Designing a nanobody against a DUF7662 protein

The target is a DUF7662 domain-containing protein from Bacillota.

Target sequence: MAKGDKYIGLKRYLQSSTAPIVTLSFNDIEQIIGNILPKSAYVHAEVWWANDYTHSQAIAWIDAGYETDYVTDTYKDEKITFVKR

Starting nanobody, numbered sequentially along the chain: EVQLVESGGGLVQPGGSLRLSCAASGFTSSITRMGWFRQAPGQEREFVALILPIPDFTDYSDSARGRFTISRDNAKNTVYLQMNSLKPEDTGVYFCAAGGTGGGGYLEGFDYWGQGTQVTVSS

The two are predicted to dock like this:
């Protein structure tokens, strides 16, 4: 069940949350998913964290009922904000 | 040297409770998660519960959710599994496990395992 989906931990974390807004550092996310984030999450953050359902990582937070709020520019500080939709 | 020592197993009737403990020592900063797994004879080891200290988060298998609670005493470097409403299908050897972010996934990368403690649920 939990094997084979790199980002399932993020989905489970967000599914357990009742908060309307969740901000996590990239390091928090790495600890949650049990793996490192790819370089693209750091260096191409605007695209990598986009709410594009063709991205496996985006499936995790979208299916948990959240969307990223990349307009707040928090990814420059190596963190990302998820807003409950 | 990372060492995990489980205790608290035993024989209990259906509907009963047990509290397992996992005393940990020798941790490095790379150890960022702990969990409980179990194995019945002839079965593969299966996930029971996960705890992260940062961010503070717990997760459970479907069979454990609502009945089992994982917790941690950071001062004692000890993780607990409170098991309530025990059923015969919970019978098995319960293992404490620890790992970090280099392990290839959410329930992978548990590189350190205890010897296990037997839990038997029978009338």
């Amino acid at each position: 069940m939990a094997k084979g989906d790199k980002y399932i931990g993020l989905k489970r974390y967000l599914q357990s949350s009742t908060a309307p807004i969740v901000t996590l550092s990239f390091n928090d996310i790495e600890q949650i998913i049990g793996n490192i984030l790819p370089k693209s999450a750091y260096v191409h953050a605007e695209v990598w964290w986009a709410n594009d359902y063709t991205h496996s990582q985006a499936i995790a937070w979208i299916d948990a009922g959240y969307e990223t709020d990349y307009v707040t520019d928090t990814y420059k500080d190596e963190k990302i904000t998820f807003v409950k939709r | 040297e990372v060492q995990l020592v489980e205790s608290g197993g035993g024989l209990v009737q259906p509907g009963g409770s047990l509290r397992l403990s996992c005393a940990a020592s020798g941790f490095t900063s790379s150890i960022t998660r702990m969990g409980w797994f179990r194995q019945a004879p002839g079965q593969e080891r299966e996930f029971v519960a996960l705890i992260l200290p940062i961010p503070d988060f717990t997760d459970y298998s479907d069979s454990a959710r609502g009945r089992f609670t994982i917790s941690r005493d950071n001062a004692k470097n000890t993780v607990y599994l409170q098991m309530n409403s025990l059923k015969p299908e919970d019978t098995g050897v319960y293992f404490c496990a620890a790992g970090g972010t280099g392990g290839g996934g959410y329930l992978e990368g548990f590189d350190y395992w205890g010897q296990g403690t037997q839990v038997t649920v029978s009338s």

All structures and binding effects here are computed predictions that experiments would have to confirm.

Trial 1. Binder R33, in CDR1, hydrogen-bonds to the backbone of target Q31 and I32, while G103, in CDR3, grazes target G34. What follows from R to Q at position 33 with G to T at position 103?

Result: A large predicted loss, so the starting design stays. The variant cannot be placed reliably on the target. Losing arginine's hydrogen bonds is a plausible cause, but neither change is tested alone.

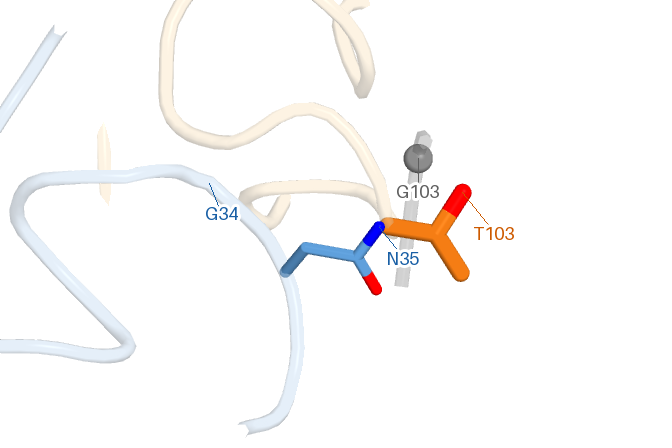
G to T at position 103, overlaid on the earlier pose, with the old residue gray, the new orange, and target G34 and N35 blue. Here and below, any dashes link polar atoms that lie close in one sampled model; the discussion ignores those that don't recur across predictions.

Trial 2. Binder P55, in CDR2, rests against target Y13, D28 and I32. How does P to I at position 55 fare?

Result: It ranks higher and becomes the best design so far. Isoleucine keeps those contacts and adds target Q31, probably covering this helical surface more fully. Binder G104 also gains a backbone hydrogen bond with target G34.

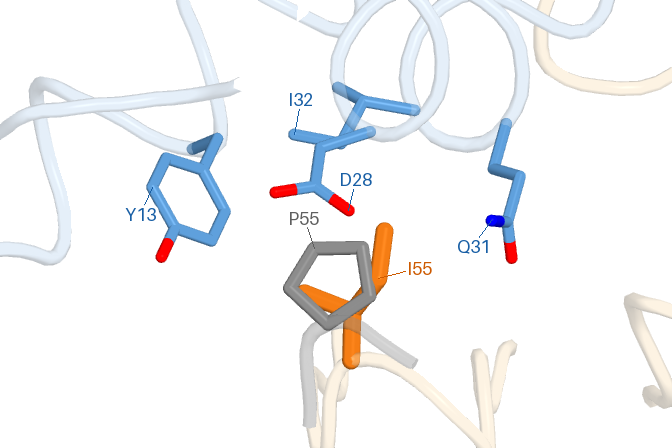
P to I at position 55, with target Y13, D28, Q31 and I32.

Trial 3. Binder P53 has no lasting target contact, and binder T101 now lies against target E30. What about P to L at position 53 with T to V at position 101?

Result: The pair outperforms in silico, and both changes are kept. Binder V101 meets target E30, Q31, N35 and I36, while position 53 still lacks a steady partner. Binder I54 gains contact with target Q31, and binder G104 loses its new bond. Replacing threonine's hydroxyl with a methyl may improve the fit, though leucine could help by reshaping CDR2.

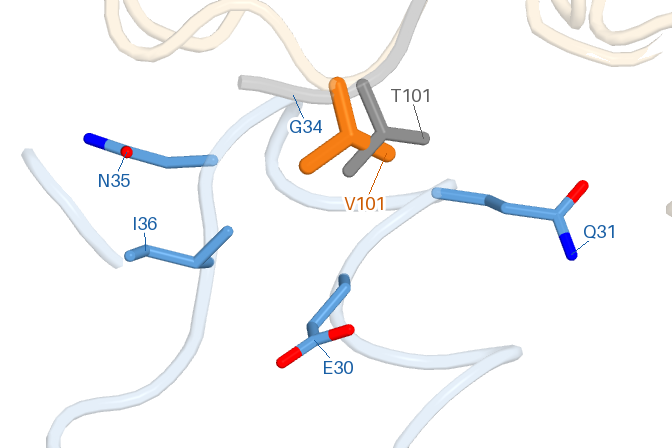
T to V at position 101, with target E30, Q31, N35 and I36.

Trial 4. Binder F57 leans on target R12 and Y13, and binder G104 brushes target G34. What comes of F to I at position 57 with G to Q at position 104?

Result: The variant ranks far lower and is dropped. Isoleucine touches target Y13 and I32 but leaves R12, and glutamine only skims target N35. An aromatic ring may suit arginine's flat, charged group better, although losing a flexible glycine could also matter.

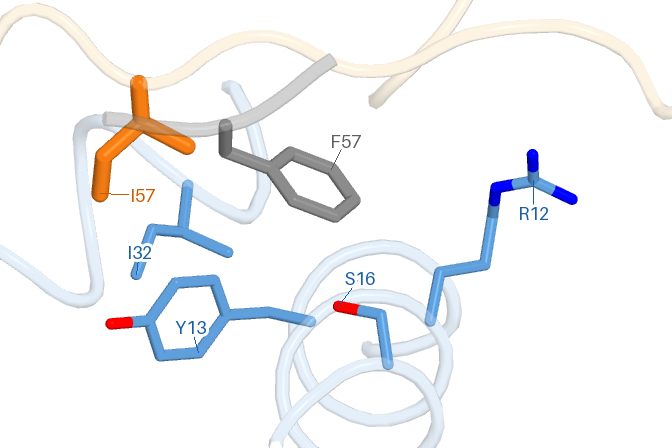
F to I at position 57, with target R12, Y13 and I32.

Trial 5. Binder Y106 covers target I8, G9 and R12 and shares a backbone hydrogen bond with target I33. What does Y to N at position 106 do?

Result: It is predicted to weaken binding greatly, so tyrosine stays. Asparagine gives up all those contacts and meets target D5 instead. It is probably too small and polar to cover that stretch of helix.

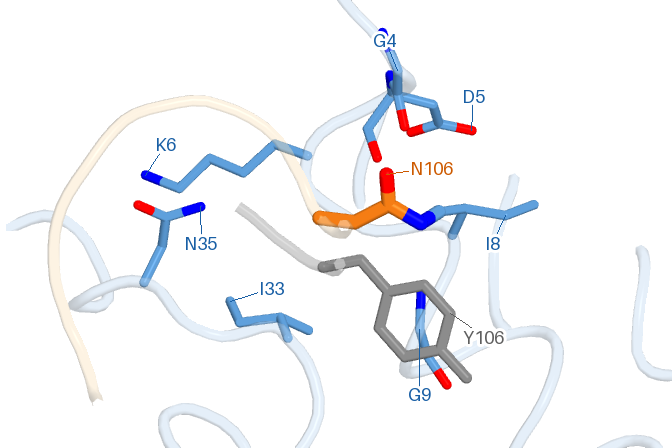
Y to N at position 106, with target D5, I8, G9 and I33.

Trial 6. Binder L52 touches target I32, and binder I55 touches target D28, Q31 and I32. Where do L to V at position 52 and I to D at position 55 lead?

Result: To a poorer predicted binder, which is set aside. Valine hardly reaches target Q31 and I32, and aspartate trades isoleucine's contacts for a hydrogen bond to target Y13. Although binder I54 picks up target D28 and I32, thinner nonpolar cover likely explains the loss.

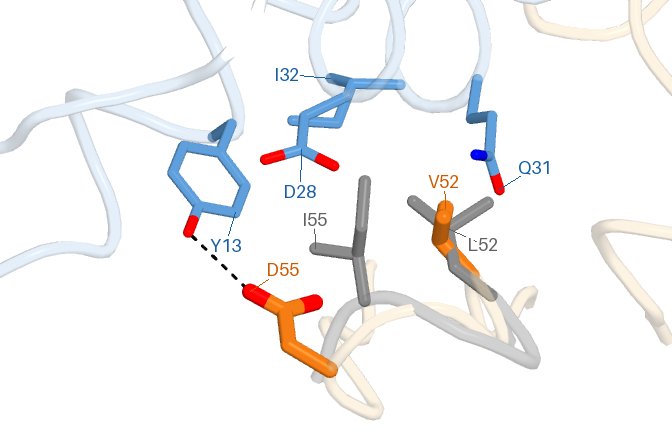
L to V at position 52 and I to D at position 55, with target Y13, D28, Q31 and I32.

Trial 7. Binder I54 sits against target Q31, and binder D56 grazes target Y13. How do I to T at position 54 and D to P at position 56 compare?

Result: The ranking is about level, and neither is kept. Threonine hydrogen-bonds to target Q31, perhaps an even exchange for isoleucine's contact, while proline remains at the fringe of target Y13.

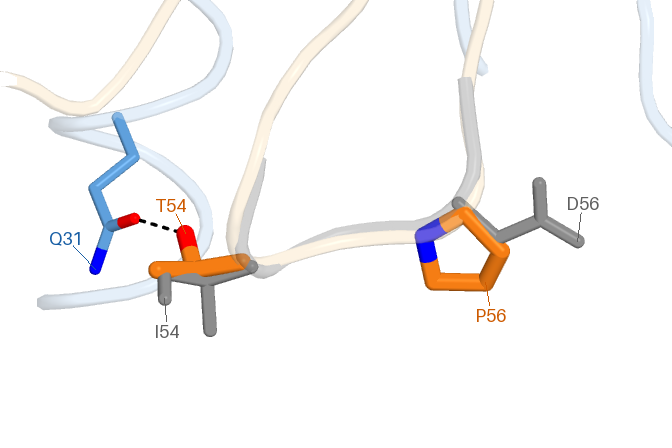
I to T at position 54 and D to P at position 56, with target Q31.

Trial 8. Binder I54 contacts target Q31, and binder D59 forms a salt bridge with target R12. What happens with I to V at position 54 and D to L at position 59?

Result: The pair underperforms badly in silico and is discarded. No dependable bound arrangement emerges. Leucine cannot pair with arginine's charge, making the salt bridge the likelier cause, though valine's part is not isolated.

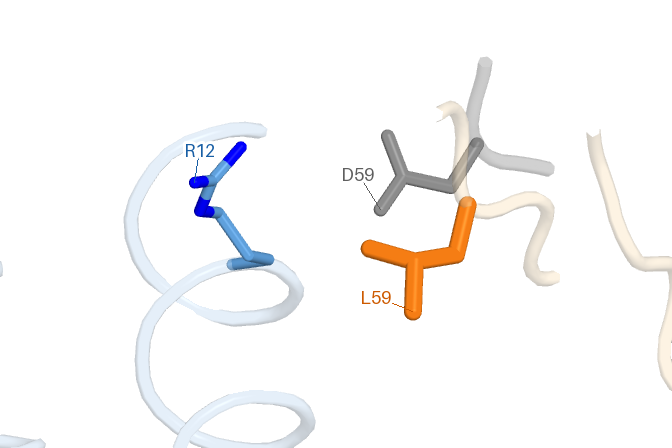
D to L at position 59, with target R12.

Trial 9. Binder I55 meets target D28, Q31 and I32, while binder Y106 meets target I8, G9, R12 and I33. What of I to R at position 55 with Y to W at position 106?

Result: A large predicted loss, and both are rejected. Arginine forms a salt bridge with target D28 but leaves Q31 and I32. Tryptophan covers target I8, G9, R12 and I32 without the I33 backbone bond. Binder F57 and G103 gain contacts with target S16 and G34, respectively. Either the charge or the larger ring may fit poorly.

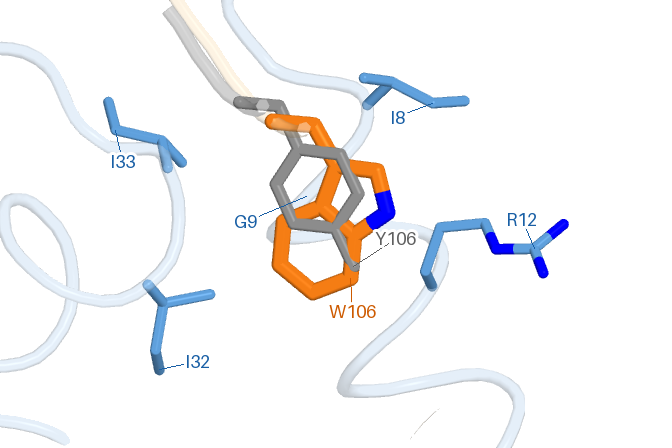
Y to W at position 106, with target I8, G9, R12, I32 and I33.

Trial 10. Binder I54 still rests on target Q31. What is the effect of I to N at position 54?

Result: It is predicted to strengthen binding and is carried forward. Asparagine hydrogen-bonds to target Q31. Threonine did so too, alongside another change, without a gain, so the amide's reach or geometry may be what counts.

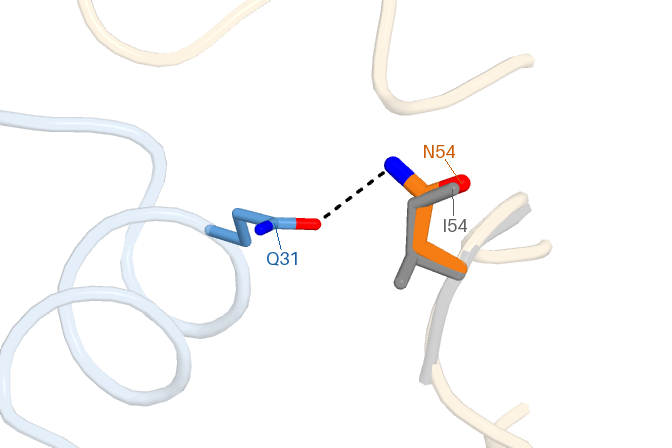
I to N at position 54, with target Q31.

Trial 11. Binder G100 makes only glancing contact with target G34. How does G to T at position 100 rank?

Result: About the same, and glycine stays. Threonine finds no steady partner on the target, which suggests that its side chain adds little.

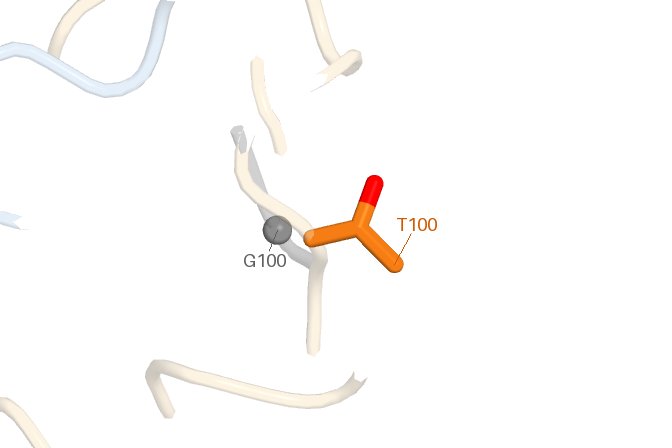
G to T at position 100, with no target residue close enough to draw.

Trial 12. Binder G105 shares a backbone hydrogen bond with target G34. What follows from G to D at position 105?

Result: There is little predicted difference, and the change is not adopted. Aspartate touches target G4 and bonds to its backbone. Binder Y106 loses its hold on target R12 and I33, but binder G102 and G104 gain hydrogen bonds with target G34 and N35, which may compensate.

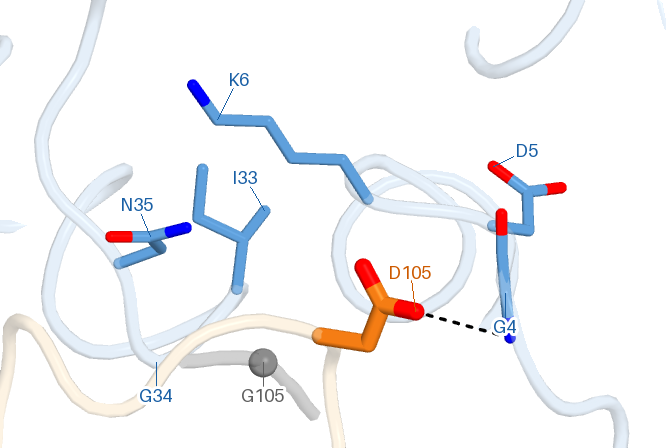
G to D at position 105, with target G4, I33, G34 and N35.

Trial 13. Binder V101 nestles among target E30, Q31, N35 and I36, with a backbone hydrogen bond to N35. What does V to F at position 101 bring?

Result: A poorer predicted binder, so valine remains. Phenylalanine touches target E30, G34 and N35 but loses Q31, I36 and the bond. Binder G105 and Y106 lose their backbone bonds too, suggesting that the bulky ring displaces CDR3.

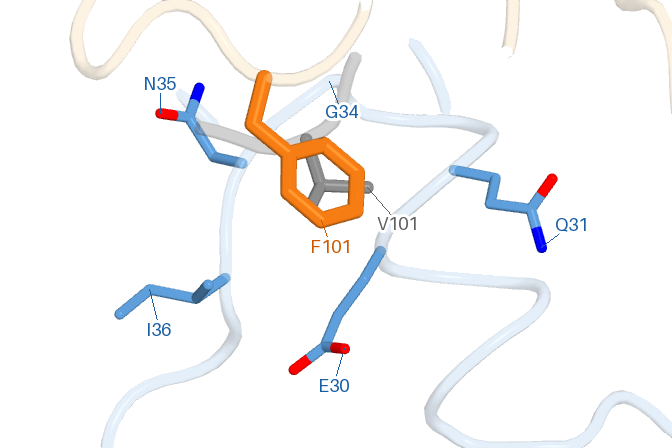
V to F at position 101, with target E30, Q31, G34, N35 and I36.

Trial 14. Binder Y106 spans target I8, G9 and R12 and bonds to the backbone of I33. How about Y to I at position 106?

Result: It ranks far lower and is dropped. Isoleucine keeps the backbone bond but none of the ring's contacts, so, as with asparagine, the missing ring is the likely cause. Binder R33 also loses its bond to target I32, while binder G102 gains one to target G34.

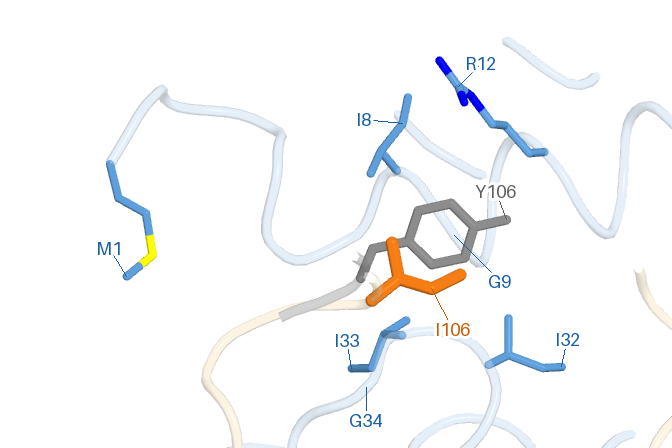
Y to I at position 106, with target I8, G9, R12 and I33.

Trial 15. Binder N54 hydrogen-bonds to target Q31, and binder I55 touches target Y13, D28, Q31 and I32. What if N to I at position 54 and I to P at position 55 restore the starting residues?

Result: The pair underperforms in silico and is not kept. Isoleucine only brushes target D28 and Q31, and proline misses Y13. Binder T32 gains a hydrogen bond to target Q31, but binder R33 loses one to target I32. The outcome agrees with the earlier predicted gains at both positions.

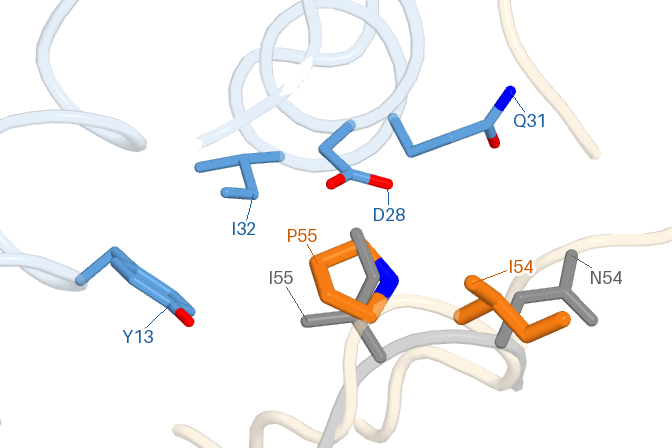
N to I at position 54 and I to P at position 55, with target Y13, D28, Q31 and I32.

Trial 16. Binder D56 and E108 lightly touch target Y13 and K3, respectively. What comes of D to P at position 56 with E to D at position 108?

Result: The prediction hardly moves, and neither is adopted. Proline still grazes target Y13, and aspartate has no steady contact. Backbone bonds to the target shift from binder G105 and Y106 to G102 and G104, apparently another even trade.

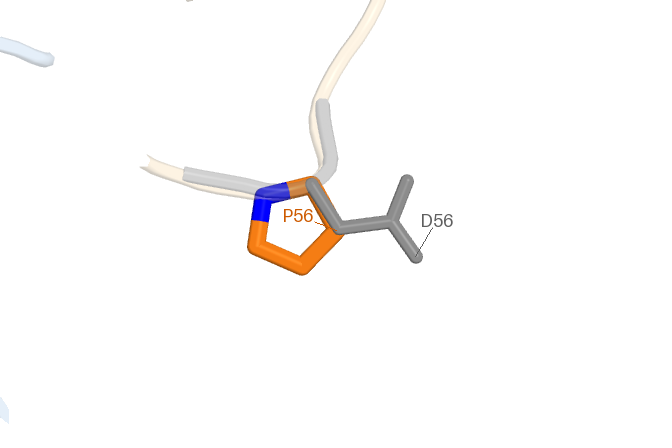
D to P at position 56, with no target residue close enough to draw.

The best design overall comes from trial 10. It carries P to L at position 53, I to N at position 54, P to I at position 55 and T to V at position 101. It ranks far above the start, with a confidently predicted interface.

Final sequence: EVQLVESGGGLVQPGGSLRLSCAASGFTSSITRMGWFRQAPGQEREFVALILLNIDFTDYSDSARGRFTISRDNAKNTVYLQMNSLKPEDTGVYFCAAGGVGGGGYLEGFDYWGQGTQVTVSS

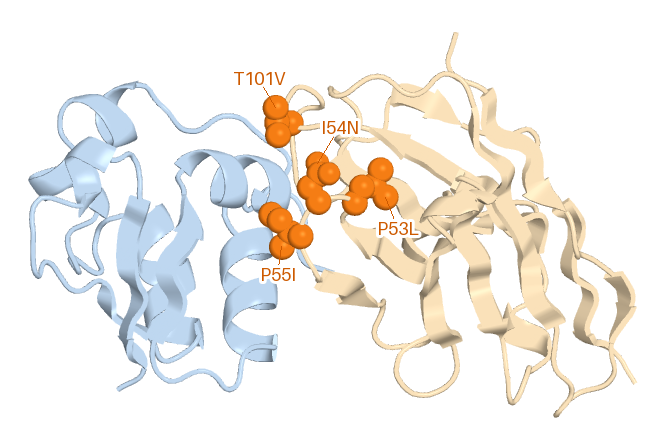
The final complex, with the target pale blue, the binder pale orange and side chains that differ from the start as orange spheres.

What, then, does this target want? Along the target helix bearing I8, G9, R12 and Y13, the predictions favor the binder's tyrosine at 106 and, judging from paired changes, an aromatic ring at 57 and a negative charge at 59. Around target D28 to I36, they favor an amide at binder position 54, isoleucine at 55 and compact valine at 101, probably supported by leucine at 52 and by arginine at 33 bonding to the target's backbone.

They disfavor smaller, nonaromatic residues at binder position 106, a bulky ring at 101 and proline at 55. Either charge at 55 is also suspect, though each is tried only in a pair. Binder positions 56, 100, 105 and 108 tolerate the changes tried, and the backbone hydrogen bonds of CDR3 seem able to shift when others replace them.